Researcher: The target is the DUF1488 domain-containing protein from Rouxiella aceris: MAWGYAGDRASAGTVETGSCRVNQGILFSDLEYCDPDSGAVVFTALADGFQIHCAISLAVMQQRFAATTPEQALALFREHRWDLEEEFEQRIRNQDFNEQGWVYLSSPDK

The starting antibody Fv, numbered sequentially along each chain, is: VH: EVQLVQSGAEVKKPGASVKVSCKASGYTYEFAVIYWVRQAPGQGLEWIGEIHTYLGTTNFNEKFKSRATLTVDTSTSTAYLELSSLRSEDTAVYYCARRDFDDYWGQGTLVTVSS VL: DIQMTQSPSSLSASVGDRVTITCKASQNIYRYLAWFQQKPGKAPKGLIYSASTLQSGVPSRFSGSGSGTDFTLTISSLQPEDFATYYCQQLDSTPWTFGQGTKVEIK

A model of the two together, with the target as the first chain:
Amino acid sequence: MAWGYAGDRASAGTVETGSCRVNQGILFSDLEYCDPDSGAVVFTALADGFQIHCAISLAVMQQRFAATTPEQALALFREHRWDLEEEFEQRIRNQDFNEQGWVYLSSPDK
Amino acid sequence: EVQLVQSGAEVKKPGASVKVSCKASGYTYEFAVIYWVRQAPGQGLEWIGEIHTYLGTTNFNEKFKSRATLTVDTSTSTAYLELSSLRSEDTAVYYCARRDFDDYWGQGTLVTVSS
Amino acid sequence: DIQMTQSPSSLSASVGDRVTITCKASQNIYRYLAWFQQKPGKAPKGLIYSASTLQSGVPSRFSGSGSGTDFTLTISSLQPEDFATYYCQQLDSTPWTFGQGTKVEIK
């Protein structure tokens, strides 16, 4: 499993001299992909040793960034990665999980 | 050229249902999301929900979720909004829309709910 | 639900004026904000997405800025065809709420 970079960046801002402060940051993998059957960009976080599945629907990528294809949605995710990972870090901290334990923005109702 | 053409105005009584159509021309719906917005007379815009035109998956504003149904007929490139249990406060112009590099909107459908 | 508050509710301006409309979110929405123009009797028209990116075909006199909770739409030199109501919309969390609108009247 390869884990992303975002949690490391968050933890680096809190280190103090002469003491060990453990920042329990959330790490995102750099193995994102777009699922063409669901039209979602899928990626993974590691929070306190637990793997958390994350998804952003094509609907959100189209509304926010004018994405029109799954391939374009993936490219736009990578372009906006730092903002999107910062957002999902907050969603994880707010325990915004669906019934399957995913942080899924905007999970389909059907 | 892309167009979204909506069905004509409707007059309904409270408790009835209405079904508004939104036909696309000049573009494929294969990976498009169609969203629906309404505007009561003299009021602002309110998002109702959205549908993926190929997969048929939907998301709704919770305010409408129990009364609204979104569907797509891919063979006719037509999206539908059905709103049931109509009330006078459902009187509004209903729009379908699609965000792309250009923003595409239907011309609107006035639904009037009166006794 | 995220509340979107626009200011002012209405304004009057002359052709050539610089017009500024603000939109404030009740919580951080990052840069997930769109702006729309609506003329009387017409459907809304998208102007800006991602806070500052112009939709195709939108004149360069329109610009958007901001992040977090405070956002601005600016018309650098108001034209007669800019008479309209302007709406912001947040795209952080469902429901995708709109501001209440700002009516721009040309003297």

Modeller: Nothing here is measured; every structure and every effect on binding is a model's prediction.

Researcher: Is the variant with light-chain Y30L, L91Y, D92Y and W96L a stronger binder than the starting template?

Modeller: No, it's predicted to be much weaker. The original residues meet target V60, Q63, R64, E86, E87 and R91. The variant has no reliable placement, and no single edit can be blamed.

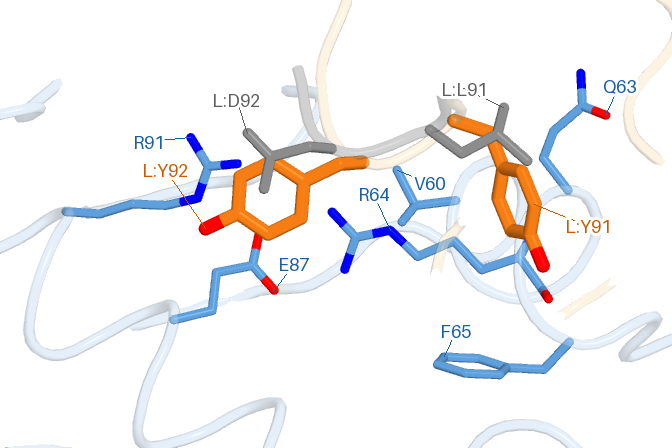
Light-chain D92Y and L91Y are overlaid on the template's pose near target Q63, R64 and R91, with old side chains gray, new ones orange and target residues blue. The close-ups each come from a single predicted structure, whose polar contacts are dashed; a bond that most other predictions lack is treated as absent in the text.

Researcher: What consequence does light-chain L91Y have alone?

Modeller: Predicted binding becomes much weaker. The leucine rests against target Q63 and R64, and its backbone hydrogen-bonds to R64. With tyrosine, no convincing complex emerges, perhaps because the ring is too bulky there.

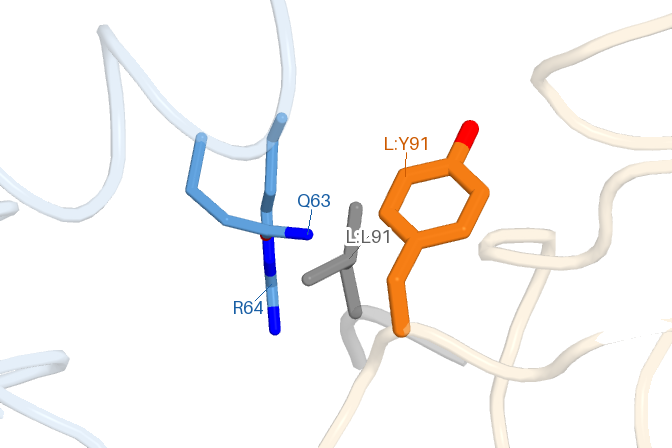
Light-chain L91Y is shown beside target Q63 and R64.

Researcher: Would heavy-chain V33S, N59R and R99L with light-chain Y30R disrupt binding?

Modeller: Yes, severely, in the prediction. The original heavy-chain residues hydrogen-bond to target Q62, Q63 and S107, while the light-chain tyrosine lies against target E86 and E87. The new contacts are too uncertain to reveal the cause.

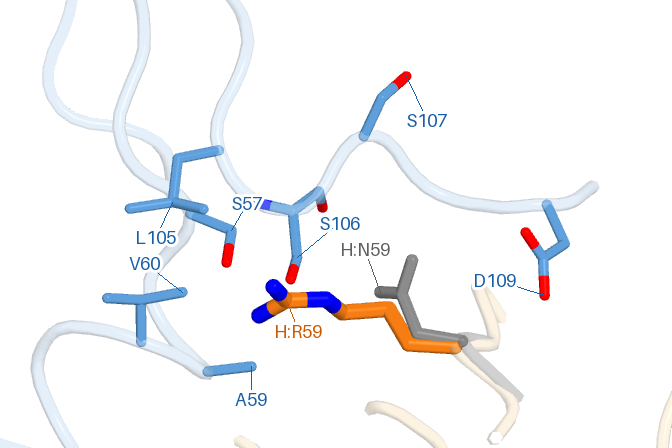
Heavy-chain N59R is overlaid on the template's pose near target S106, S107 and D109.

Researcher: Is heavy-chain H52M with light-chain Y30H, S93D and W96K a gain or a loss?

Modeller: A large predicted loss. Heavy-chain H52 and light-chain S93 only graze the target, whereas light-chain Y30 covers target E86 and E87, and light-chain W96 covers target V60. Lysine may suit that nonpolar valine poorly, but there's no dependable pose to check.

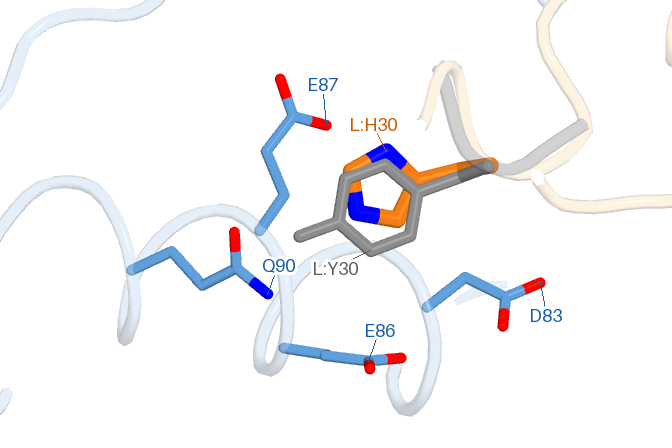
Light-chain Y30H appears with target E86, E87 and Q90.

Researcher: Is the heavy-chain F31Y variant a stronger binder?

Modeller: No, it's modelled as far weaker. This CDR-H1 phenylalanine leans on target P70, and with tyrosine the binding position becomes uncertain. The added hydroxyl may be unwelcome on a nonpolar surface.

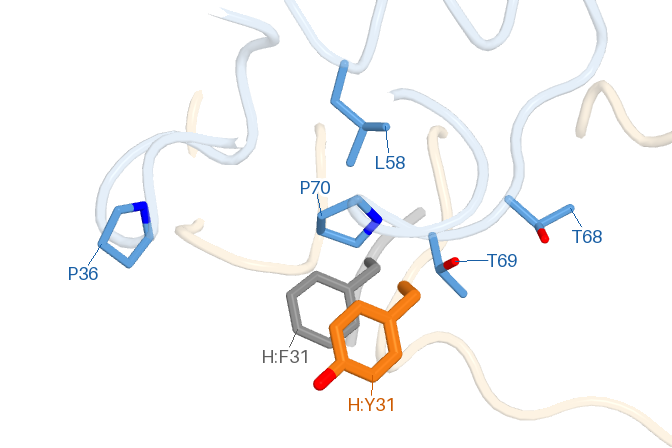
Heavy-chain F31Y is drawn near target L58 and P70.

Researcher: What do heavy-chain R98Y, D100E and F101L with light-chain S50R do to binding?

Modeller: Predicted binding is about unchanged, so the template stays. Light-chain R50 keeps the hydrogen bond to target R64's backbone and adds contact with R64 and F65. Possibly offsetting that, heavy-chain E100 only brushes target T68, heavy-chain E50 loses its bond to target Q63, and light-chain Y49 leaves target F65 and A66.

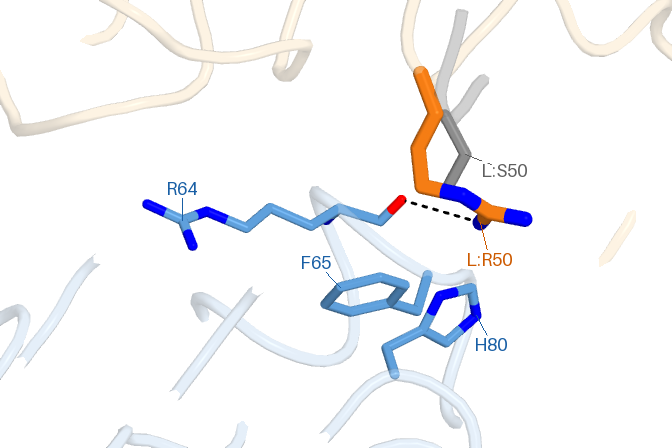
Light-chain S50R is shown with target R64, F65 and H80.

Researcher: Would heavy-chain T57W disrupt binding?

Modeller: Yes, computed binding falls sharply. The small CDR-H2 threonine sits against target P108. Tryptophan may crowd that loop, though the variant can't be placed well enough to tell.

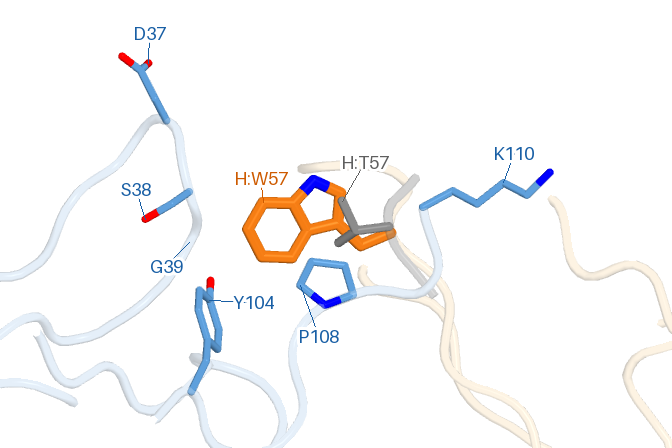
Heavy-chain T57W appears near target S38, Y104 and P108.

Researcher: Is heavy-chain F31I a gain or a loss, in your view?

Modeller: A large predicted gain, and it becomes the template. Where phenylalanine engages only target P70, isoleucine also nestles against L58, Q62, A67, T68 and T69. Its backbone hydrogen-bonds to target Q62 and to T68's backbone, which neighbouring heavy-chain E30 now bonds to as well, although heavy-chain D100 loses its T68 contact. The compact, branched side chain probably lets the two loops draw together.

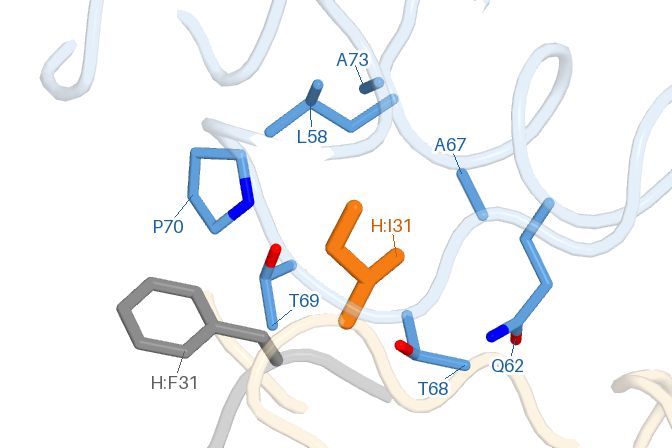
Heavy-chain F31I is drawn among target L58, Q62, T68 and P70.

Researcher: Does heavy-chain A32F make a stronger binder?

Modeller: No, a much weaker one is predicted. Both residues merely skim target Q62, but heavy-chain E30 loses target T68 and P70, and heavy-chain I31 loses its bond to target Q62. The extra bulk seems to displace CDR-H1.

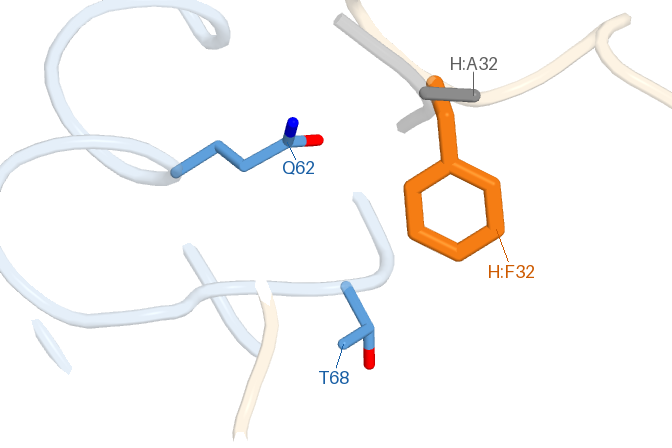
Heavy-chain A32F is shown with target Q62 and T68.

Researcher: What follows from heavy-chain I34T with light-chain Y30F, Y49M and D92Y?

Modeller: Predicted binding becomes stronger, and all four enter the template. Light-chain Y92 gives up a salt bridge to target R91 but removes a negative charge near target E87, lies against both, and hydrogen-bonds to Q90. Light-chain F30 also reaches target Q90. Light-chain M49 keeps target F65 and A66, and heavy-chain position 34 has no lasting contact either way. This trial can't apportion the credit.

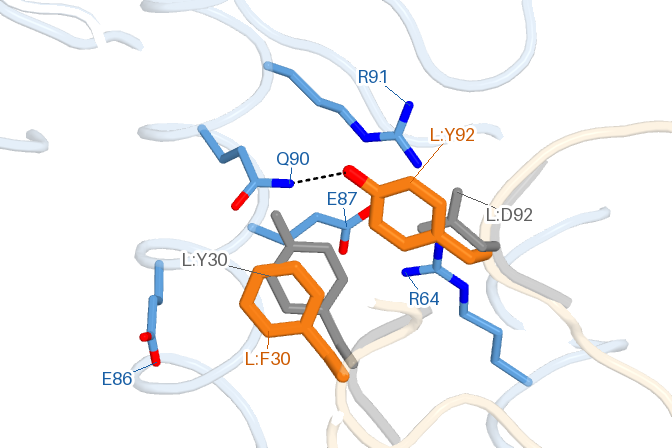
Light-chain D92Y and Y30F appear with target E87, Q90 and R91.

Researcher: Would heavy-chain I31Y disrupt binding?

Modeller: Yes, it's expected to weaken. Tyrosine retains only target L58 and P70, and the backbone bonds from heavy-chain positions 30 and 31 disappear. An aromatic ring here apparently holds the loops apart.

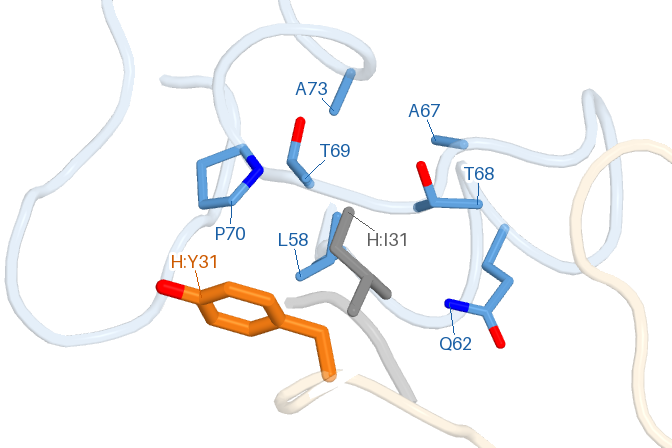
Heavy-chain I31Y is drawn near target L58, T68 and P70.

Researcher: Is heavy-chain F101W a gain or a loss?

Modeller: Seemingly neither; the prediction is a wash, and the template stays. Tryptophan firms up a faint CDR-H3 contact with target A66, and heavy-chain R99 gains a bond to target Q63, without evident benefit.

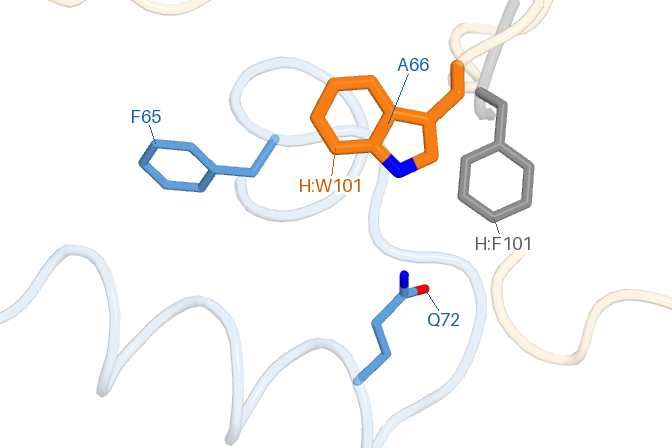
Heavy-chain F101W is shown beside target F65, A66 and Q72.

Researcher: Is the light-chain F30Y variant a stronger binder?

Modeller: No, it's computed to be far weaker. Phenylalanine spans target E86, E87 and Q90, while tyrosine keeps only E87. This reversal isolates the hydroxyl, which in this template may stop the ring from settling on the carbon stems of those polar side chains.

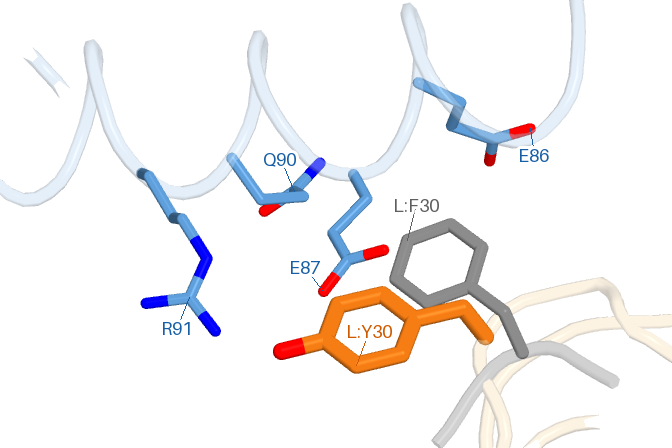
Light-chain F30Y appears with target E86, E87 and Q90.

Researcher: What consequence do heavy-chain I31R, Y35Q and N59D with light-chain L91I have?

Modeller: Modelled binding becomes much weaker. Heavy-chain R31 holds only target L58, and the backbone pairing with target T68 goes. Heavy-chain D59 drops the bond to target S107. Light-chain I91 loses target Q63, although heavy-chain Q35 bonds to it. Several of these losses could contribute.

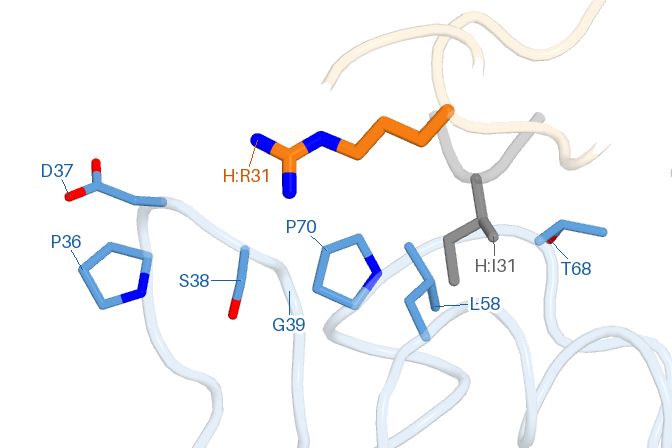
Heavy-chain I31R is drawn near target D37, L58 and T68.

Researcher: Would heavy-chain Y35L disrupt binding?

Modeller: No, it enhances predicted binding and joins the template. Leucine touches target Q63 as tyrosine does, and its smaller size may let heavy-chain E50 form its new bond to that glutamine. Heavy-chain F60 and D100 gain contact with target D109 and Q62 respectively, while heavy-chain I31 loses target P70 and heavy-chain V33 loses target Q62.

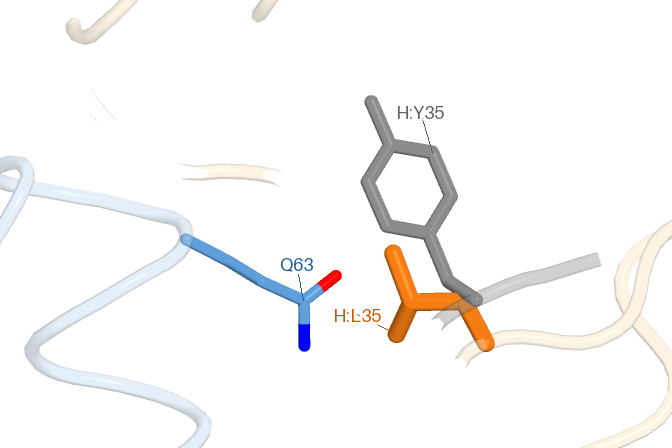
Heavy-chain Y35L is shown beside target Q63.

Researcher: Do you see heavy-chain V33A as a gain or a loss?

Modeller: A predicted loss. Valine reaches target A59, whereas alanine only brushes Q62 and Q63. Despite some gains nearby, heavy-chain I31 loses its bond to target Q62, and heavy-chain T57 leaves target P108. Valine's bulk may help seat both loops.

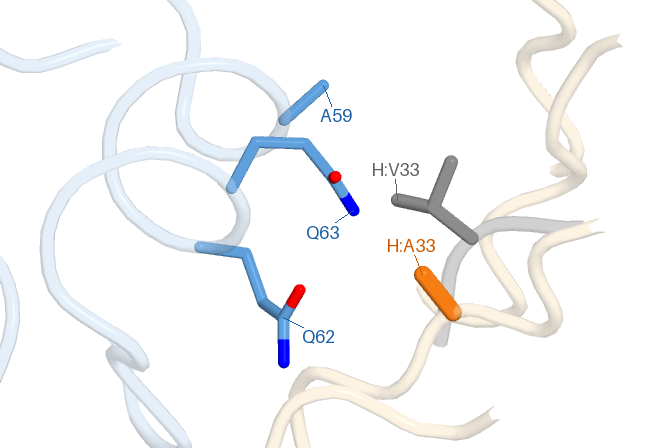
Heavy-chain V33A appears with target A59, Q62 and Q63.

Researcher: Do heavy-chain Y29M and E50T with light-chain L91P and Y92P make a stronger binder?

Modeller: No, a far weaker one is predicted. The template residues contact target Q63, R64, T68, E87 and R91, and the variant has no trustworthy pose. Prolines could distort the CDR-L3 backbone that bonds to target R64, but their effect isn't isolated.

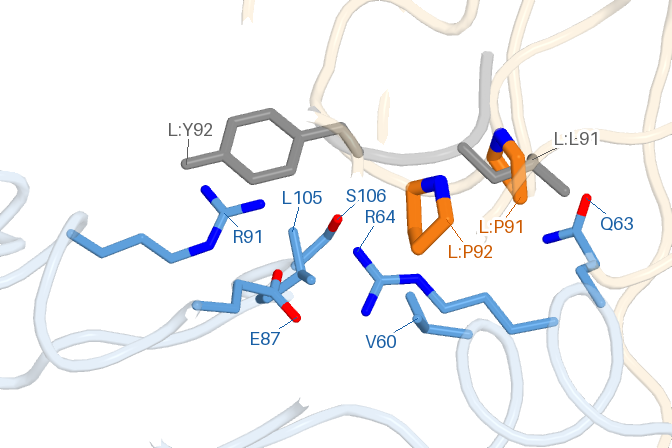
Light-chain L91P and Y92P are overlaid on the template's pose near target Q63, R64 and R91.

Researcher: Which design is best overall?

Modeller: The one with heavy-chain F31I, I34T and Y35L and light-chain Y30F, Y49M and D92Y. Its interface is confidently modelled, and it's predicted to bind far better than the start: VH: EVQLVQSGAEVKKPGASVKVSCKASGYTYEIAVTLWVRQAPGQGLEWIGEIHTYLGTTNFNEKFKSRATLTVDTSTSTAYLELSSLRSEDTAVYYCARRDFDDYWGQGTLVTVSS VL: DIQMTQSPSSLSASVGDRVTITCKASQNIFRYLAWFQQKPGKAPKGLIMSASTLQSGVPSRFSGSGSGTDFTLTISSLQPEDFATYYCQQLYSTPWTFGQGTKVEIK

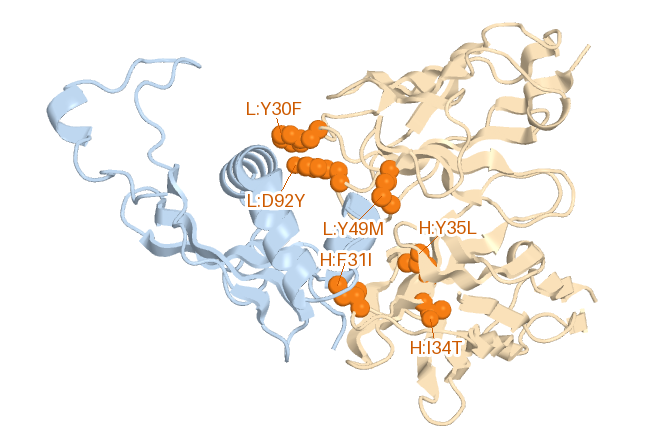
The final complex shows the target in pale blue, the binder in pale orange and side chains changed from the start as orange spheres.

Researcher: What does this target want from a binder?

Modeller: The predictions favor a branched, nonpolar side chain at heavy-chain 31, beside target L58 and Q62, with the CDR-H1 backbone paired to target T68. Nearby, they favor a small heavy-chain A32, heavy-chain V33 against target A59, and heavy-chain L35 and E50 at target Q63. Heavy-chain residues 57 to 60 and K65 hold target S106 to D109, largely through backbone hydrogen bonds and a salt bridge.

Light-chain F30 and Y92 lay uncharged rings along the target helix from E86 to R91, though only the phenylalanine's benefit is isolated. Light-chain Y32, S50 and L91 surround target R64, light-chain R31 pairs with target D83, and light-chain W96 covers target V60.

The predictions disfavor aromatic rings at heavy-chain 31, 32 and 57, trimming heavy-chain 33 to alanine, and tyrosine at light-chain 30 or 91. In them, a close fit generally counts for more than a larger side chain.